Side-chain replacements in a minibinder against a Gemmatimonas DUF4242 protein

The binder covers a patch of its target made up of the end of a helix, the loop that follows it, and neighbouring strands near the amino terminus. The target is a DUF4242 domain-containing protein from Gemmatimonas, possibly a single domain of it, and the binder is a helical minibinder of 89 residues.

Target sequence: MPHYIIERNVGQLTPEQLQAAGRTSNQVLSDMPEVVWVKSYVSDAEGKIYCEYIAPNPEAVLEHARRSGIPAHRISEVSLEINPAMFV

Starting binder sequence: SNELYNRIISILEEIAKVKKIDETFDLLKEFVKELRKLEDPDYEEILENLKEILKEAEEASEDSKYGLKNMGKLQAYKAKEIIERKMAQ

The two are predicted to dock like this:
Amino acid sequence: MPHYIIERNVGQLTPEQLQAAGRTSNQVLSDMPEVVWVKSYVSDAEGKIYCEYIAPNPEAVLEHARRSGIPAHRISEVSLEINPAMFV
Amino acid sequence: SNELYNRIISILEEIAKVKKIDETFDLLKEFVKELRKLEDPDYEEILENLKEILKEAEEASEDSKYGLKNMGKLQAYKAKEIIERKMAQ
Repeated sequence: MPHYIIERNVGQLTPEQLQAAGRTSNQVLSDMPEVVWVKSYVSDAEGKIYCEYIAPNPEAVLEHARRSGIPAHRISEVSLEINPAMFV
Repeated sequence: SNELYNRIISILEEIAKVKKIDETFDLLKEFVKELRKLEDPDYEEILENLKEILKEAEEASEDSKYGLKNMGKLQAYKAKEIIERKMAQ
């Protein structure tokens, strides 16, 4: 099943706002069993969150964003994962 | 055996479809039991993480269970990828 990198332009969230967004995301994901949240990175300096999700298609990622109210400004399908061990 | 792999894959397919939180944890418990029978060290980290997730779920509030469910599904997905890779060899 494809992996996606999602770019979310959310501004700087307080710890309380981030907690609320994450809890909402988990509640929505409970009703979307085909969508799996892998990991996220928060860039306060950019006001962005970068999320890795597993989903059947980008429409499922957009539906999660719609239901959670957490925006998805760019959705990129991952074609290949690389690491340093592959280049020695 | 092929029969054990078929049971494990069947449980994984149910986990990917179920919405009810208690059913998900019941399926994850069954998944751990069957996955452990493979006695393959490649699943050891997944098994340890699932054991901890299931332990926390026993005393979790309803709100906390949503996150634990998602963590468990991620572990199940990781195991599925390993299984599919080994079956393709």

Every structure and outcome here reflects a computed view of the interface, and none is a laboratory measurement. Each trial makes replacements in the best design so far and is compared with that design.

In trial 1, the binder with K to E at position 19 is predicted to bind the target far more loosely. K19 sits in a binder loop and rests against target D31 and P33. The variant cannot be placed on the target reliably, so its contacts are unknown, but a carboxylate beside D31 would plausibly be repelled. K19 stays.

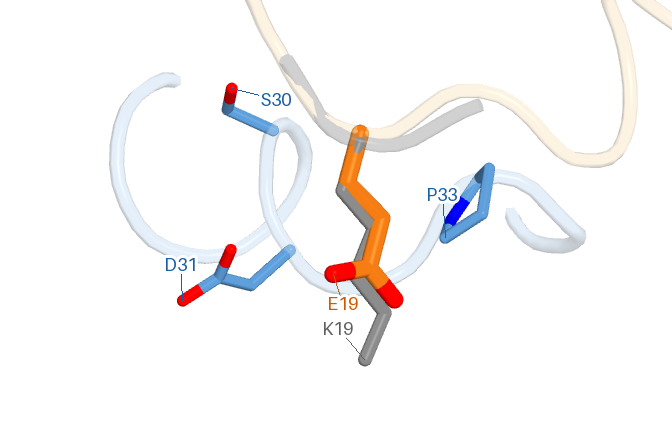
K to E at position 19 is laid onto the earlier design's pose, with the old side chain gray, the new one orange, and target S30, D31 and P33 blue. Throughout, dashed lines are the polar contacts of just the one model drawn; the discussion ignores those that don't recur across predictions.

Judged against the starting design, I to M at position 21 in trial 2 confers improved predicted binding. This residue of the binder's second helix only grazes target S30, both before and after, so the contacts do not explain the gain. M21 is carried forward.

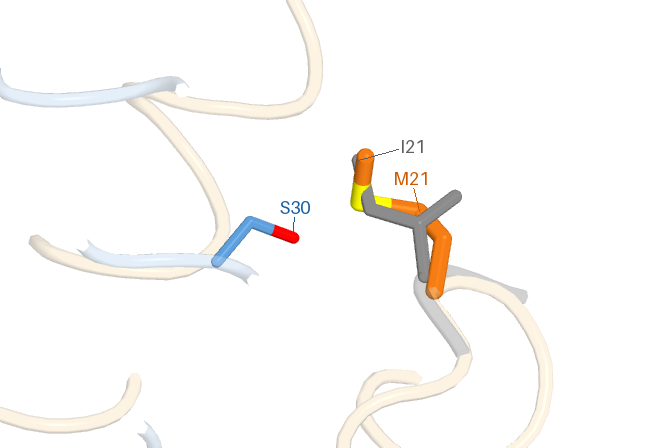
I to M at position 21 is shown beside target S30.

If K to N at position 69 and K to Y at position 73 are introduced together, as in trial 3, binding is expected to weaken greatly. Both lysines lie on the binder's fourth helix, where K69 hydrogen bonds to target S30 and K73 to the backbone of target P33 and V35. The variant has no dependable modelled placement. Neither new residue has lysine's flexible, charged tip, which suits backbone carbonyls, but their effects cannot be separated. Both lysines stay.

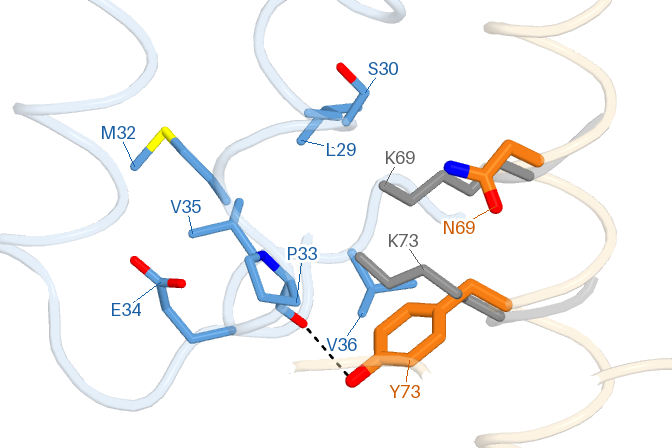
K to N at position 69 and K to Y at position 73 are shown with target S30, P33 and V35.

Carrying N to V at position 70 and L to W at position 74, the binder of trial 4 is predicted to bind far worse than the best design so far. On the fourth helix, N70 hydrogen bonds to the backbone of target W37, and L74 lies against target V36 and V38. How the variant would dock is uncertain. Valine's side chain cannot form that bond, and tryptophan may be too bulky, so either could be responsible. Neither is kept.

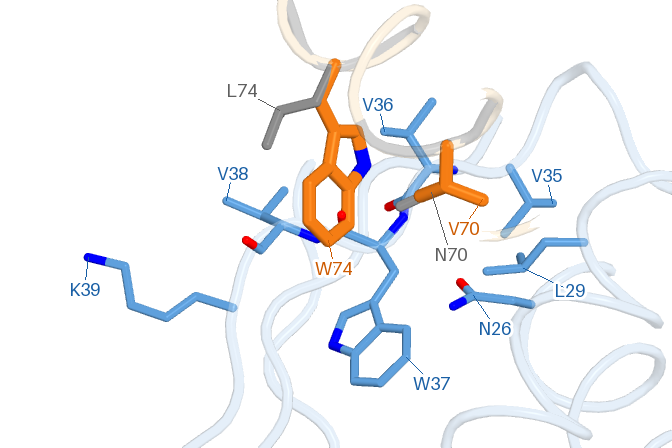
N to V at position 70 and L to W at position 74 are laid onto the earlier pose, near target V36, W37 and V38.

With N to I at position 70 alone, the binder of trial 5 is modelled as holding the target far more loosely. Again no trustworthy arrangement of the complex emerges. The likely reason is that a branched hydrocarbon cannot replace the amide's hydrogen bond to the backbone of target W37. N70 is retained.

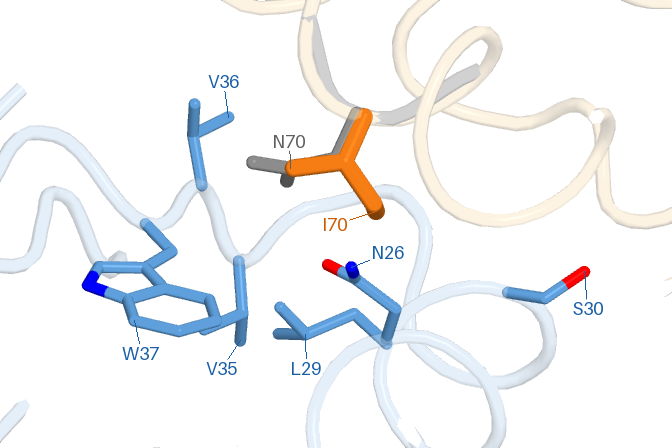
N to I at position 70 is laid onto the earlier pose, near target N26, L29 and W37.

Compared with the best design so far, Y to P at position 66 in trial 6 improves computed binding. The tyrosine lies against target N26, Q27 and S30, and the proline keeps N26 and Q27. Binder K73 trades its hydrogen bond to the backbone of target P33 for bonds to that of L29 and M32, while binder Y77 gains one to target H3 and binder K69 loses one to the side chain of target S30. Proline is often tolerated early in a helix, and its smaller size may let the fourth helix settle differently. P66 is carried forward.

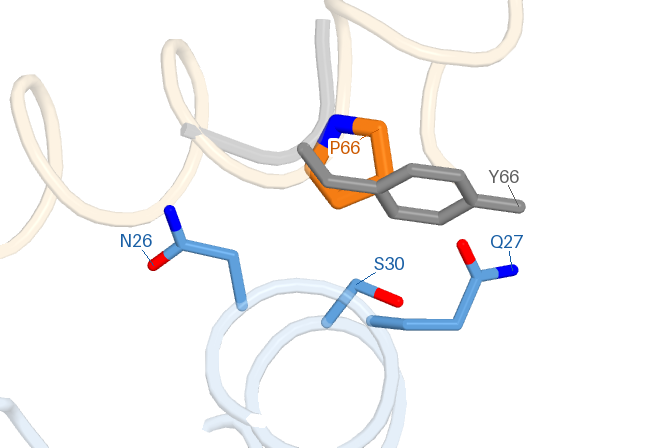
Y to P at position 66 is shown with target N26, Q27 and S30.

If L to K at position 12 and K to Q at position 69 are introduced, as in trial 7, predicted binding stays about the same. Position 12, in the first helix, makes no lasting target contact with either side chain. Q69 still leans on target S30 but gives up the hydrogen bond to its backbone. Binder K73 also loses contacts with the target loop, while binder D63 gains a backbone hydrogen bond with target R23, which may partly compensate. Neither replacement is kept.

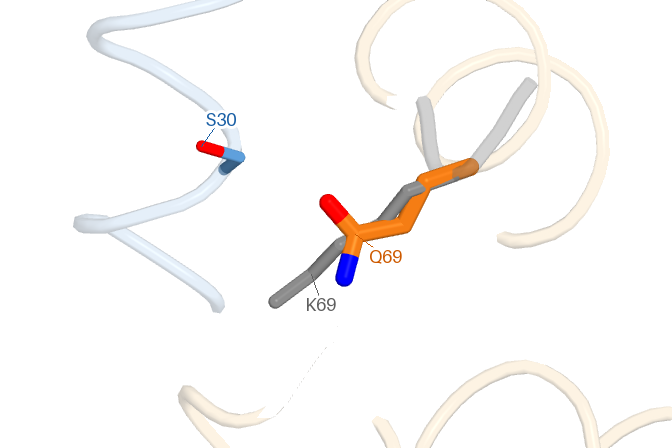
K to Q at position 69 is shown beside target S30.

Carrying K to M at position 73 and L to F at position 74, the binder of trial 8 is expected to bind far worse. K73 hydrogen bonds to the backbone of target L29, M32 and V35, whereas M73 merely brushes P33 and V36. F74 keeps leucine's contacts with target V36 and V38, but binder Y77 loses its hydrogen bonds to target M1 and H3. The missing amino group is a likely cause, although the larger ring may contribute. Both replacements are dropped.

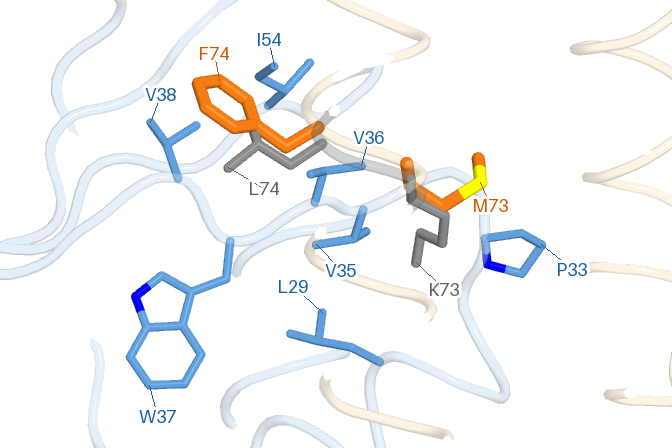
K to M at position 73 and L to F at position 74 are shown with target L29, P33, V35, V36 and V38.

In trial 9, K to E at position 19, now alongside M21 and P66, gives a binder predicted to bind more loosely. E19 keeps lysine's contact with target P33 but brings a negative charge close to target D31. This supports the repulsion inferred in trial 1, and K19 stays.

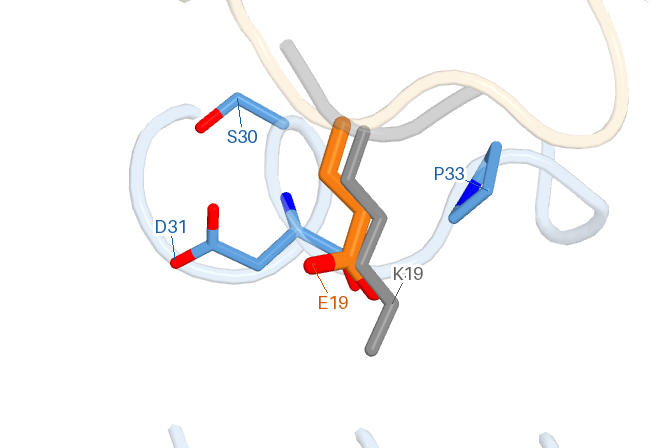
K to E at position 19 is shown with target S30, D31 and P33.

Judged against the best design so far, S to D at position 64 with Y to H at position 77 in trial 10 confers improved modelled binding. On the fourth helix, S64 has no stable partner, whereas D64 forms a salt bridge with target R23. H77 stays against target I54 but gives up tyrosine's hydrogen bonds to target M1 and H3. Binder N70 shifts its hydrogen bonding from target W37 to N26. The new charge pair is a plausible benefit, but neither replacement is tested alone. Both are carried forward.

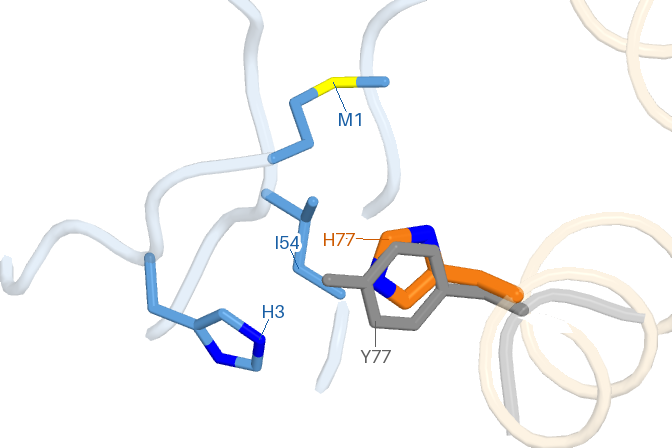
Y to H at position 77 is shown with target M1, H3 and I54.

If K to W at position 17 and K to N at position 69 are introduced, as in trial 11, binding is predicted to weaken. Position 17, in the first helix, only skims target P33 in either form. N69 loses lysine's bond to the backbone of target S30 and hardly reaches that residue, while binder N70 returns from target N26 to W37. Asparagine may be too short here, although tryptophan could also account for the decline. Neither is kept.

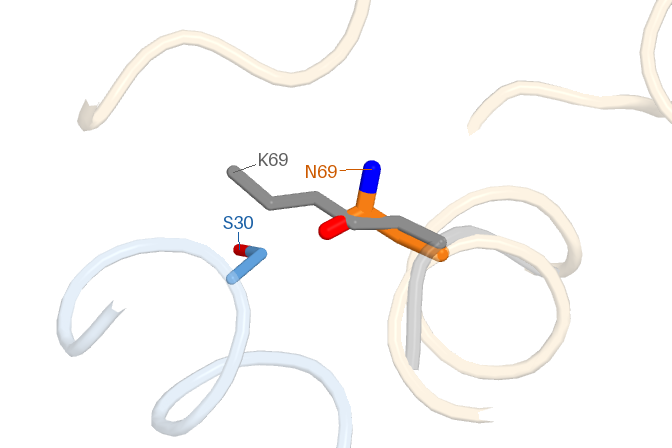
K to N at position 69 is shown beside target S30.

Carrying L to V at position 74 and K to V at position 80, the binder of trial 12 is computed to bind better. V74 covers target V36 and V38 as leucine does, and position 80, farther along the helix, has no persistent target contact before or after. Binder N70 leaves target N26 and L29 to nestle against W37 and bond to its backbone, and binder K73 regains its bond to the backbone of target P33. A smaller residue at 74 may let the helix sit closer to the strand, but V80 could also matter. Both are carried forward.

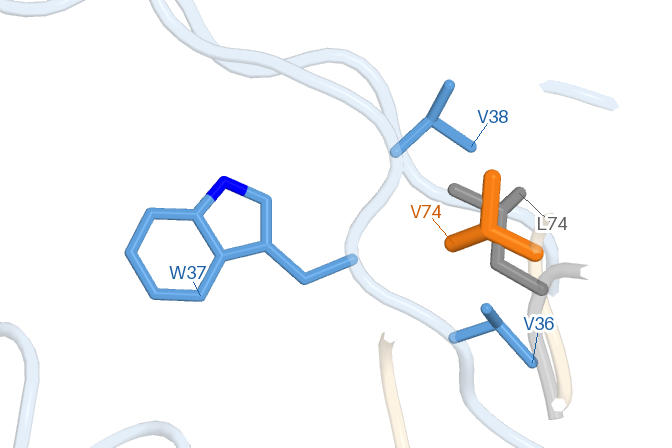
L to V at position 74 is shown with target V36, W37 and V38.

With K to L at position 17 and N to L at position 70, the binder of trial 13 is predicted to bind far more loosely. K17 has only a glancing contact with target P33, whereas N70 bonds to the backbone of target W37. The variant's position on the target is unresolved. Together with trials 4 and 5, this suggests that a hydrophobic side chain cannot stand in for the amide at 70. Both replacements are dropped.

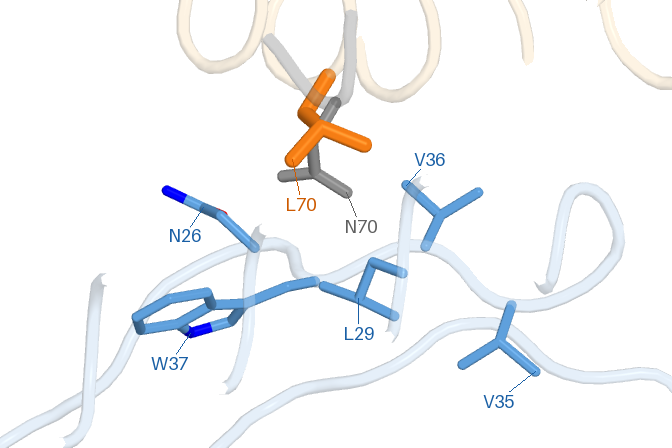
N to L at position 70 is shown with target N26, L29 and W37.

Relative to the best design so far, K to M at position 73 with E to N at position 81 in trial 14 greatly diminishes expected binding. M73 touches target V36 but loses lysine's hydrogen bond and packing with P33. Late in the fourth helix, N81 loses glutamate's hydrogen bond to target H3. Both polar losses may count, and neither replacement is kept.

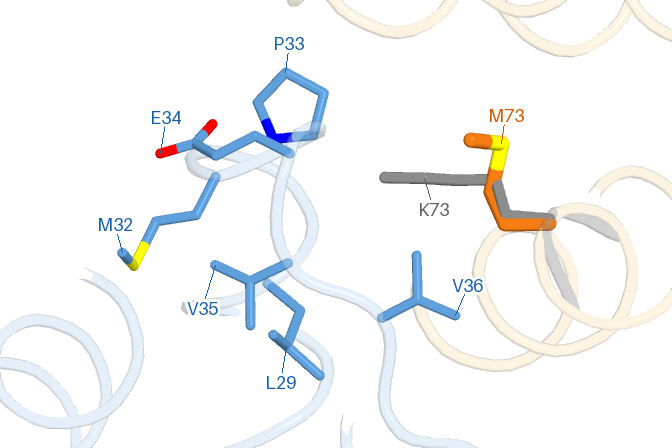
K to M at position 73 is shown with target P33, V35 and V36.

If K to W at position 17 is introduced alone, as in trial 15, modelled binding weakens. Tryptophan lies against target P33 and E34, where lysine scarcely reaches P33. However, binder K19, P66 and N70 lose their packing against target P33, S30 and W37, respectively. The large ring appears to gain local contact at the expense of the wider fit, and K17 stays.

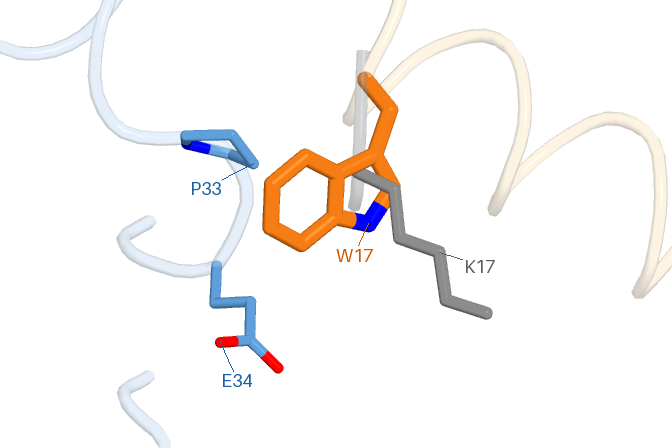
K to W at position 17 is shown with target P33 and E34.

Carrying K to L at position 17 and K to V at position 73, the binder of trial 16 is predicted to bind far worse. L17 remains at the fringe of target P33. V73 keeps contact with target V36 but cannot bond to the P33 backbone, and binder V74 and H77 lose contact with target V36 and M1, respectively. Removal of K73 is the likelier cause, though it is not isolated. Neither replacement is kept.

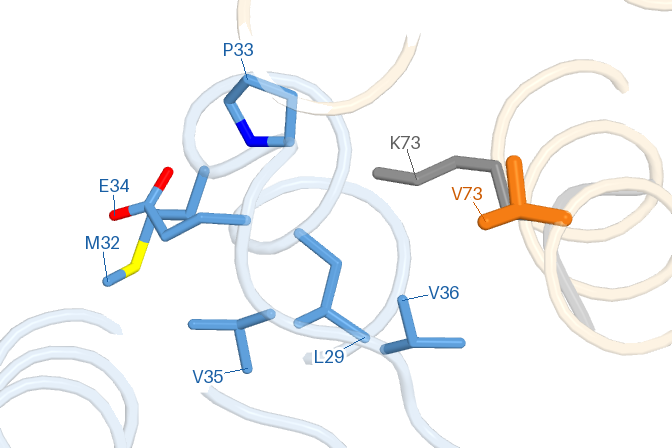
K to V at position 73 is shown with target P33, V35 and V36.

With A to M at position 16 and H to Y at position 77, the binder of trial 17 is expected to bind much like the best design so far. On the first helix, A16 hardly meets the target, whereas M16 lies against target E34 and V36 and forms a backbone-to-backbone hydrogen bond with E34. Y77 keeps histidine's contacts with target M1 and I54 and adds a bond to the M1 backbone, while binder K73 loses its packing against target P33. The added contacts bring no evident net benefit, and neither replacement is kept.

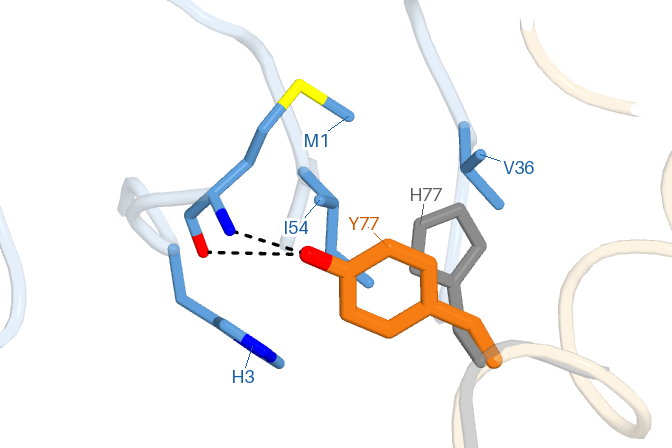
H to Y at position 77 is shown with target M1, H3, V36 and I54.

The best design overall is that of trial 12, which differs from the start by M21, D64, P66, V74, H77 and V80. Its interface is modelled with confidence, and it is predicted to bind far better than the starting design.

Final binder sequence: SNELYNRIISILEEIAKVKKMDETFDLLKEFVKELRKLEDPDYEEILENLKEILKEAEEASEDDKPGLKNMGKVQAHKAVEIIERKMAQ

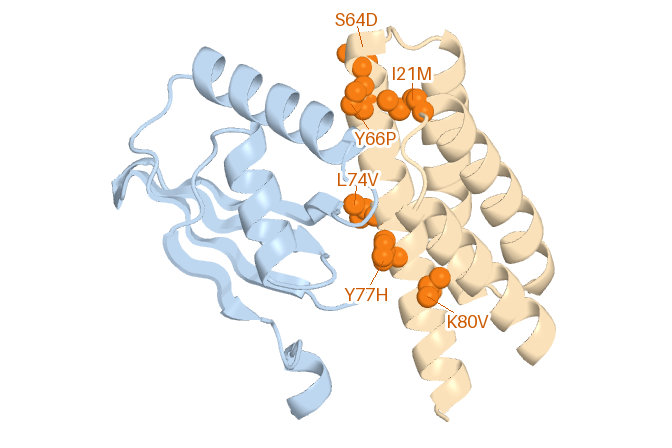
The whole final complex is shown with the target pale blue, the binder pale orange, and the side chains that differ from the start as orange spheres.

The predictions favor a binder whose fourth helix offers polar side chains to the target's exposed backbone, above all N70 toward target W37 and K73 toward the loop around target P33. Every variant lacking either fares far worse, although only position 70 is replaced alone. Binder K69 bonds to target S30, but glutamine appears tolerable there. Binder E81 reaches target H3, and an aspartate at 64 can pair with target R23, though that pair is not among the final design's main contacts.

Around these polar contacts, the predictions favor compact side chains: P66 against the target helix, V74 on target V36 and V38, and H77 on target M1 and I54, with the last two supported only by paired replacements. They also favor M21, for no clear structural reason. They disfavor a negative charge at binder position 19 beside target D31, tryptophan at 17, and hydrophobic or aromatic substitutes for the hydrogen-bonding side chains at 70 and 73.